User: The target is small ribosomal subunit protein uS8 from Halobacterium salinarum: MTANDPLSDALSGIDNAESVGHLTHTVAPASNMVGSVLEVFYDRGYIDGFEFVDNGKAGRFEVELKGAINECGPVNPRYSVGADGFEQWEKRYLPARDYGSLVVTTSHGIMSHYEAREAGIGGQVIAYVY

The starting design is an 81-residue minibinder: GEEEEELKPTFIEYLDKVEKFYKKVKKKAEKGEKLTPEELIRLKYKARRMRGLRIIDKDGSKETPGRFLSEEELKKILKKQ

Computed backbone of the complex, before any changes:
């Protein structure tokens, strides 16, 4: 078991917290990638927001859950896709077309696959949420 | 890890870089300057996301996201491009 996948750990924790109906979930330590994915979750309507708590170290995130997540998780391995190649990954990870979101790391930042497609850029698919 | 990995930006340092980017973009917009294509993509997608974030400092004080662009500011800048 490797301890070097903070995104996978964070998403598994969020998924579990939503399934049991918790109102908040703590991710520690905070990381830039996890924070960026949470930003996408907020923008797509899946969480109410999150707090970064500076504890003098790496910090932590407090995630405000609202019961909008049915499932989220990492995508491993992180597949590279072109701007016109997201459909197969939508079908694989999301329950219906235009339902849910893939999270993509691109040369211009982490964004939803909707945003990556609109911008005409590809990247690596790192997470899903619906 | 490498010594440079131990010097990697904390999440606070990452947020400072994002704030610097927004100040740069706001200043360019005030001068009537065009953003690069890279700046436009980063502004359009990155700036919106920061609205869901609150920061709690070491002393427990909350910091509002006034260090980032509001939606109205973002729309105004993008409209000029």
């Amino acid at each position: 078991m490797t301890a070097n996948d903070p995104l996978s750990d964070a998403l598994s924790g969020i998924d579990n917290a939503e399934s049991v109906g918790h109102l908040t979930h703590t991710v520690a330590p905070a990381s830039n990638m996890v924070g960026s994915v949470l930003e996408v979750f907020y923008d797509r309507g899946y969480i109410d927001g999150f707090e970064f708590v500076d504890n003098g170290k790496a910090g932590r995130f407090e995630v405000e859950l609202k019961g909008a997540i049915n499932e989220c998780g990492p995508v491993n391995p992180r597949y590279s896709v072109g701007a016109d190649g997201f459909e197969q990954w939508e079908k694989r990870y999301l329950p219906a077309r235009d339902y849910g979101s893939l999270v993509v790391t691109t040369s211009h930042g982490i964004m939803s696959h909707y945003e990556a497609r609109e911008a005409g850029i590809g990247g690596q698919v790192i997470a899903y949420v619906y | 890890g490498e010594e440079e990995e131990e010097l990697k930006p904390t999440f606070i340092e990452y947020l400072d870089k994002v704030e610097k980017f927004y100040k740069k973009v706001k200043k360019k917009a005030e001068k009537g300057e065009k953003l690069t294509p890279e700046e436009l993509i980063r502004l359009k997608y990155k700036a919106r996301r920061m609205r869901g974030l609150r920061i709690i400092d070491k002393d427990g004080s909350k910091e509002t996201p006034g260090r980032f662009l509001s939606e109205e500011e973002l729309k105004k800048i993008l409209k000029k491009q």

Where does it sit?

Reply: The binder's strand pairs with the target strand around F50 and F52, and its first helix lies against target N32, F52 and F61. Its second helix faces a largely acidic surface that includes target E39, D43, E115 and E118. Structures and outcomes alike are computed, so each verdict rests on prediction rather than experiment.

User: What happens with F11N and K44T?

Reply: Binder F11 rests against target N32, F52 and F61, while binder K44 forms a salt bridge with target E118. The pair is computed to be strongly unfavorable. The variant has no reliable placement on the target. Losing aromatic packing, a charge pair or both could be responsible.

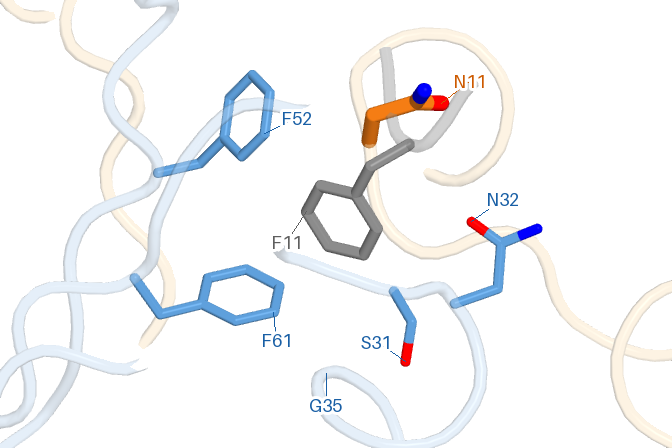
Binder F11N near target N32, F52 and F61, with the old side chain gray, the new one orange and target residues blue. These views use one predicted model apiece and draw its polar contacts as dashes; only those that persist from model to model count as bonds in the text.

User: What about L53E?

Reply: L53, in the binder's strand, lies against target F50, E51 and F52. This substitution is expected to reduce affinity sharply. No dependable complex emerges, plausibly because a carboxylate is poorly suited to two aromatic neighbors and another acid.

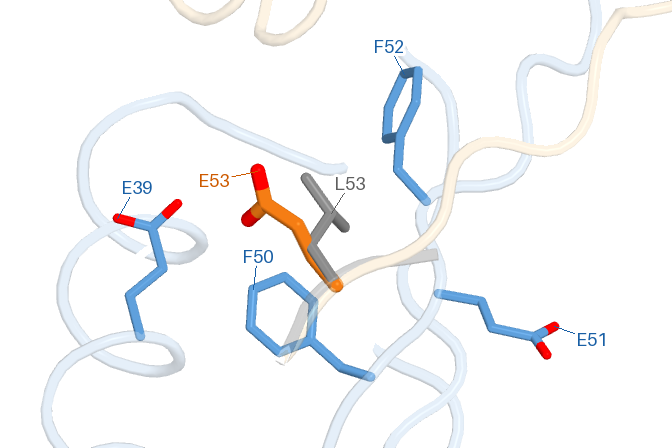
Binder L53E beside target E39, F50, E51 and F52.

User: And T10S with Y45N?

Reply: Binder T10 only grazes target N32, whereas binder Y45, in the second helix, covers target M111, E115 and A119 and hydrogen-bonds to E118. The computed effect is very unfavorable, and the binder's position becomes uncertain. Tyrosine's broad contact seems the greater loss, though the substitutions are not separated.

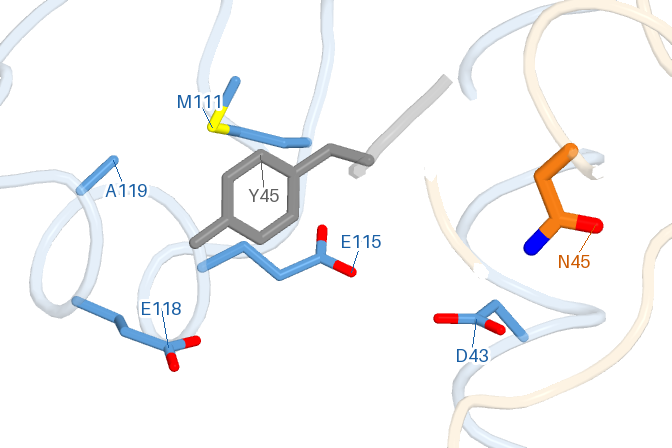
Binder Y45N, overlaid on the earlier pose, near target M111, E115, E118 and A119.

User: How do Y45K and K58H fare?

Reply: Binder Y45 has those same contacts, and K58, in a binder loop, touches target D54 and G56. Together they are expected to reduce affinity. The complex is too uncertain to assign new contacts. Lysine might suit the nearby acids without replacing the ring's packing, but the histidine could also matter.

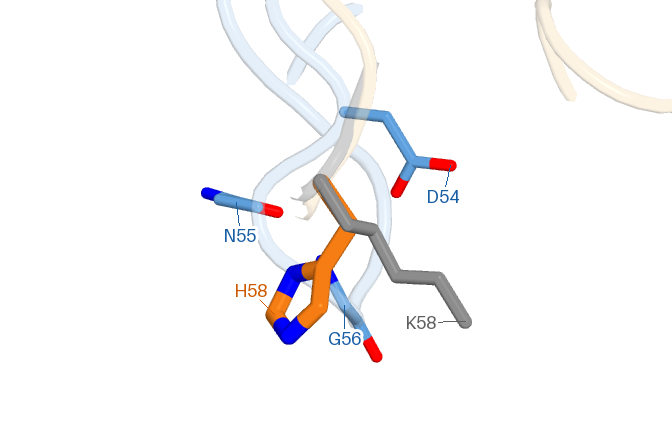
Binder K58H beside target D54, N55 and G56.

User: What do F11T and R42L do?

Reply: Binder F11 sits against target N32, F52 and F61, and binder R42 just brushes target H108. This variant is computed to be highly unfavorable, with no settled binding arrangement. Threonine may be too small to stand in for the ring, although R42L may share the blame.

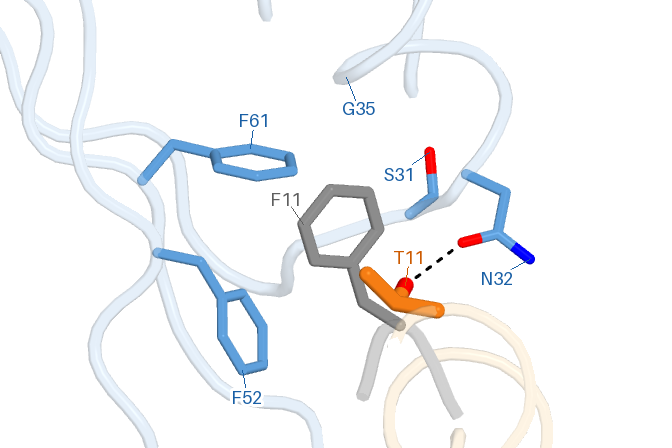
Binder F11T among target N32, G35, F52 and F61.

User: What about F11Y?

Reply: This replaces the same first-helix phenylalanine, next to target N32, F52 and F61. It is expected to enhance affinity, and the variant replaces the start as the working design. Binder Y11 keeps that packing, adds target G35, hydrogen-bonds to target E39 and makes a backbone hydrogen bond to target N32. Tyrosine probably fits because it preserves the ring while offering a hydroxyl to a neighboring acid.

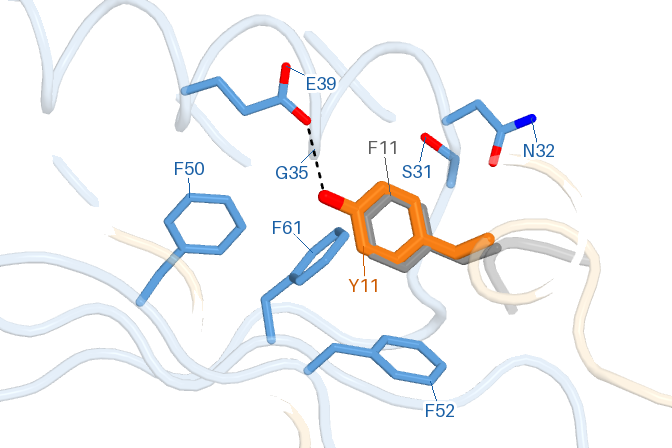
Binder F11Y among target N32, G35, E39, F52 and F61.

User: How does P9L compare with that working design?

Reply: P9, in the loop before the binder's first helix, leans on target F52. Leucine here is computed to be unfavorable. It only skims target N32, and binder Y11 loses its backbone bond to that residue, although binder I12 gains contact with target D54. Proline's rigidity may help position the start of the helix.

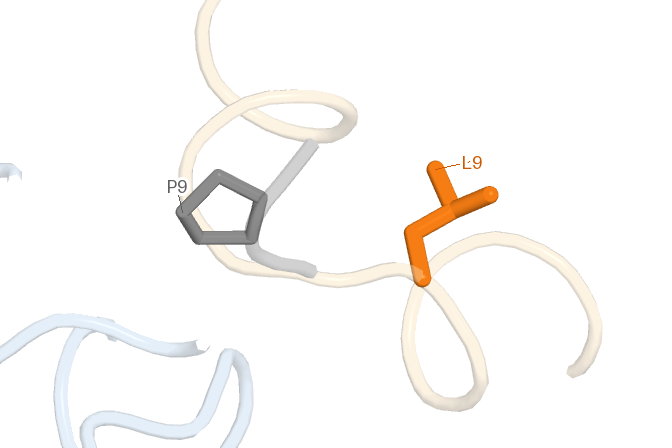
Binder P9L, with the old binder overlaid on the new pose and no target residue close enough to draw.

User: And E3F with Y45N?

Reply: Binder E3, in a loop, has no consistent partner, while binder Y45 contacts target E115 and A119 and hydrogen-bonds to E118. A large reduction in affinity is expected, and the binder cannot be placed reliably. Both variants containing Y45N behave this way, which points toward the tyrosine without isolating it.

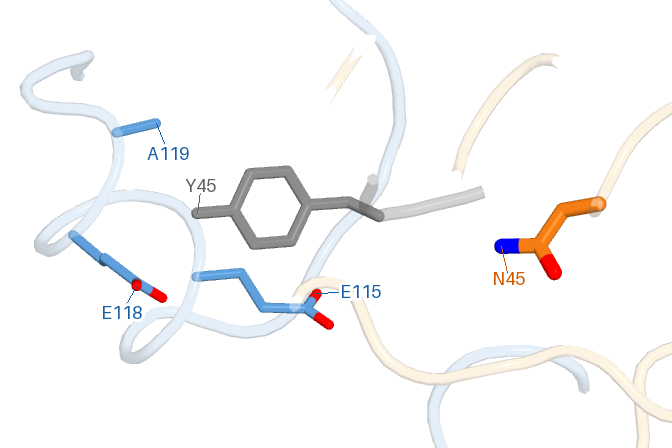
Binder Y45N, superimposed on the earlier pose, beside target E115, E118 and A119.

User: What happens when P9L comes with R49E?

Reply: Binder P9 touches target F52. Binder R49, in the second helix, lies against target E39, V40, D43 and M111, bonds to the I110 backbone and forms a salt bridge with E115. The combination is computed to be unfavorable. Binder L9 again grazes target N32, while binder E49 still meets target E39, V40 and D43, putting like charges together at E39. New contacts from binder E6 to target N32 and binder R42 to target H108 do not compensate. Repulsion is plausible, but P9L is unfavorable alone, so the share of R49E is unclear.

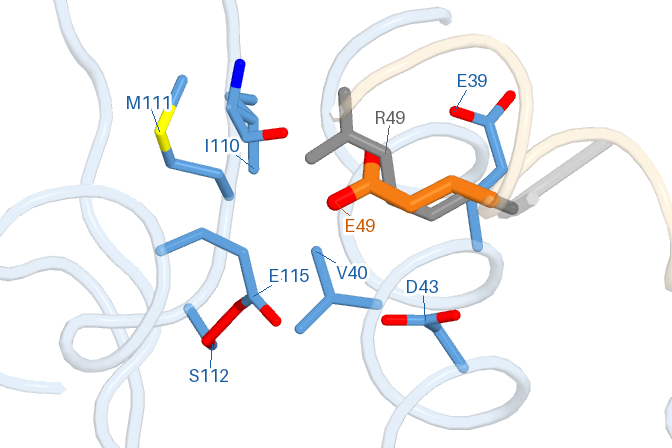
Binder R49E among target E39, V40, D43, I110, M111 and E115.

User: What about E6D and G52K?

Reply: Binder E6 makes no lasting contact, while binder G52, just before the strand, shares a backbone hydrogen bond with target F50. These substitutions are expected to reduce affinity. Binder D6 stays free, and K52 merely brushes target Y42. Binder R54 also loses its backbone bond to target F50, and binder I56 leaves target E51. Glycine may allow a close approach that the strand pairing needs.

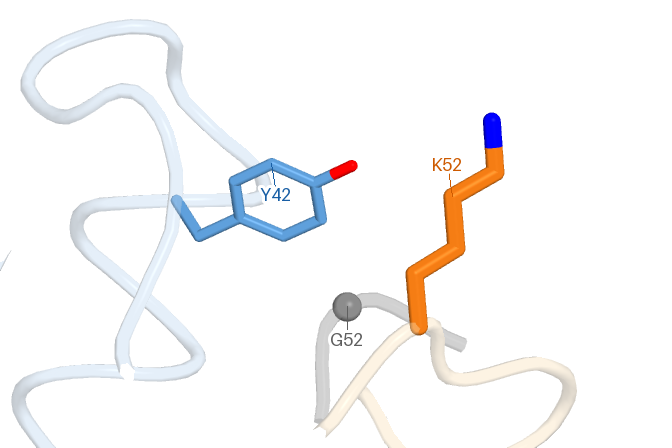
Binder G52K near target Y42, with the old binder overlaid on the new pose.

User: How do R49A and I55V fare?

Reply: Binder R49 has its extensive network, including the salt bridge to target E115, while I55 in the binder's strand scarcely reaches target F52. The pair is computed to be favorable, and both join F11Y in the working design. Binder A49 touches only target E39, and binder V55 remains peripheral. Binder Y14 gains target E39, binder I41 shifts from target H108 to E115 and E118, and binder Y45 loses its hydrogen bond to target E118. A smaller residue at 49 may let the helices settle differently, but neither substitution can take sole credit.

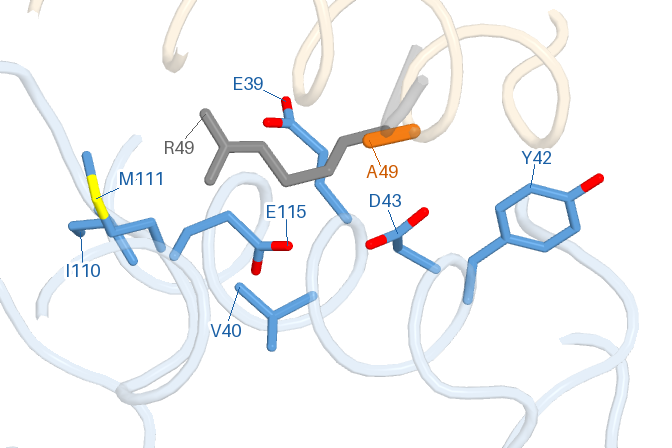
Binder R49A among target E39, V40, D43, I110, M111 and E115.

User: What does I12K do?

Reply: I12, in the binder's first helix, rests on target F52. Lysine is expected to reduce affinity. It keeps that contact and adds a salt bridge to target D54, but binder Y14 loses target E39, binder I41 returns from target E115 and E118 to H108, and binder Y45 regains target E118. The new charge pair seems to come at the cost of the rearranged packing.

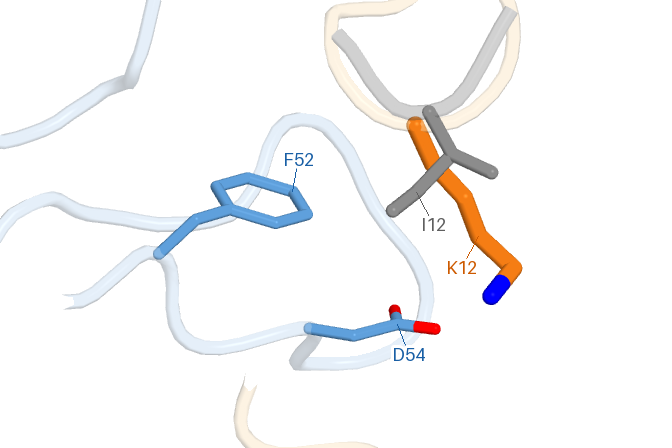
Binder I12K beside target F52 and D54.

User: And I12K together with A49E?

Reply: Binder I12 contacts target F52, and binder A49 contacts target E39. Here the computed result is strongly unfavorable. Binder K12 again pairs with target D54, and binder Y14 and I41 lose the same contacts, despite gains such as a salt bridge from binder K44 to target E118. Binder E49 presses against target E39, V40 and D43. Since the setback exceeds that of I12K alone, repulsion from those two acids probably adds to it.

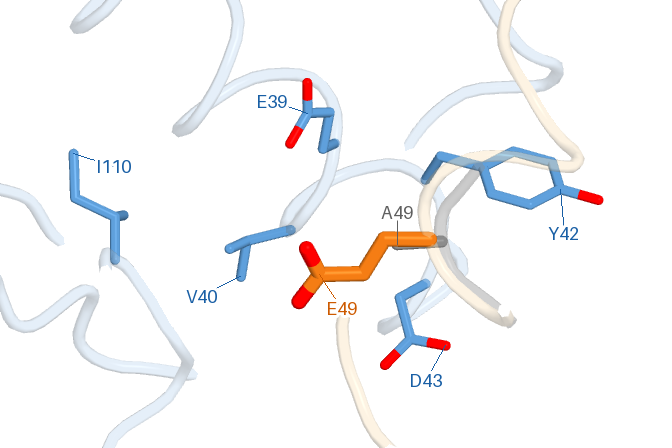
Binder A49E near target E39, V40, Y42, D43 and I110.

User: What about P9D and D57A?

Reply: Binder P9 lies on target F52, and binder D57, at the strand's end, lightly touches target D54. The variant is computed to be unfavorable. Binder D9 makes a backbone hydrogen bond to target N32, binder A57 stays marginal, and binder K58 gains target N55. However, binder Y14 loses target E39 and binder I41 loses target E115. As with P9L, losing proline may shift the first helix, though D57A could contribute.

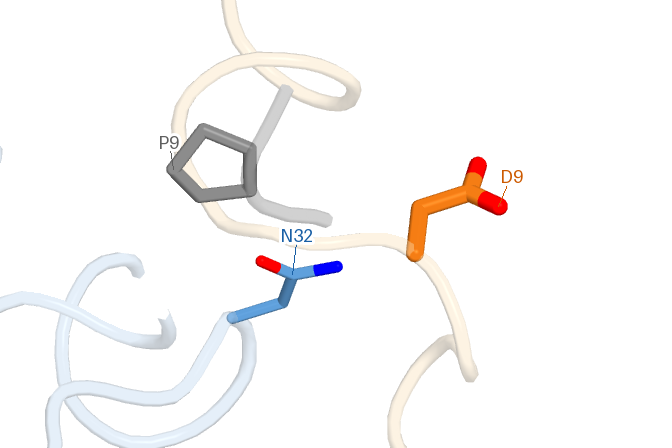
Binder P9D near target N32, with the old binder superimposed on the new pose.

User: How do Y14N and R48N turn out?

Reply: Binder Y14 touches target N32 and E39, hydrogen-bonding to the latter. Binder R48 forms salt bridges with target D43 and E115, though it lies near target R44. Affinity is expected to be greatly reduced. Binder N14 retains only target N32, and binder N48 only hydrogen-bonds to target D43. Binder I41 slips back to target H108, and binder Y45 loses a bond to the target V40 backbone. Asparagine probably lacks the reach at both sites, and the charge at 48, but their shares are unknown.

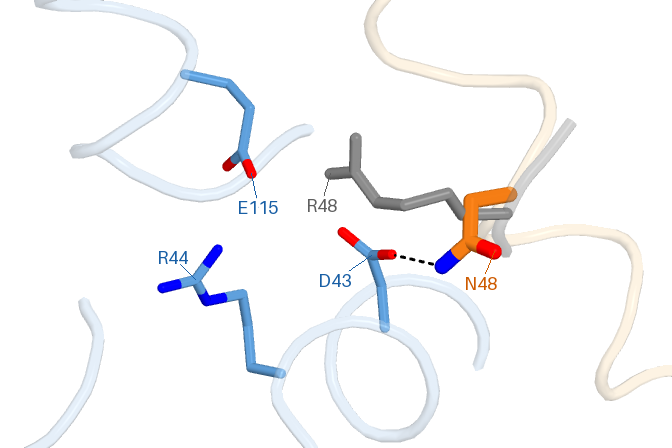
Binder R48N beside target D43, R44 and E115.

User: And I41N with I56R?

Reply: Binder I41 sits against target E115, E118 and A119. Binder I56 contacts target E51 and V53 and pairs with the backbone of target F52 and D54. This combination is computed to be unfavorable. Binder N41 only skims target H108 and A119. Binder R56 keeps the strand contacts and adds a salt bridge to target E51, but approaches target R60. Lost helix packing, repulsion between the arginines or both may outweigh the new bridge.

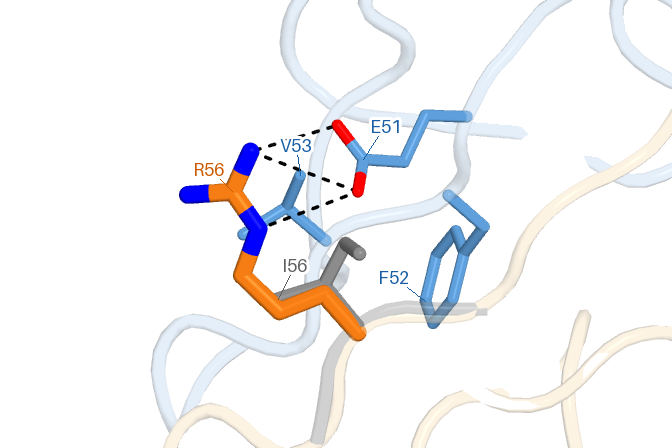
Binder I56R beside target E51, F52 and V53.

User: Which design is best overall?

Reply: It is the working design carrying F11Y, R49A and I55V: GEEEEELKPTYIEYLDKVEKFYKKVKKKAEKGEKLTPEELIRLKYKARAMRGLRVIDKDGSKETPGRFLSEEELKKILKKQ

Together these substitutions are expected to enhance affinity greatly over the start, and the interface is predicted with confidence.

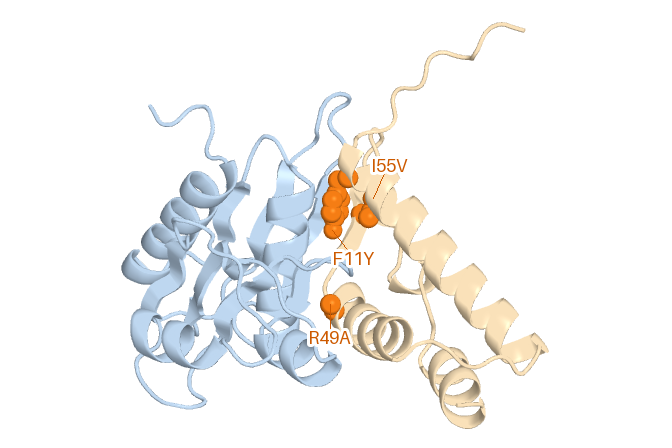
The whole final complex, with the target pale blue, the binder pale orange and the side chains changed by F11Y, R49A and I55V as orange spheres.

User: What does this target want from a binder?

Reply: The predictions favor an aromatic residue at binder position 11, best of those tried a tyrosine that reaches target F52, F61 and E39. Around it they favor binder P9 and I12 against target F52, and binder Y14 against target E39. Along the strand, they favor backbone pairing through binder G52, R54 and I56, with a hydrophobic L53.

On the binder's second helix, they favor nonpolar I41, aromatic Y45, positive R48 facing target D43 and E115, and a small residue at binder position 49. These helix preferences, like those for binder Y14 and G52, come from paired substitutions and are less certain.

The predictions disfavor acids at binder positions 49 and 53, small polar replacements for the interface rings, and loss of the proline. They also favor preserving packing over adding salt bridges, since even on this acidic target a new charge pair can accompany a poorer overall fit.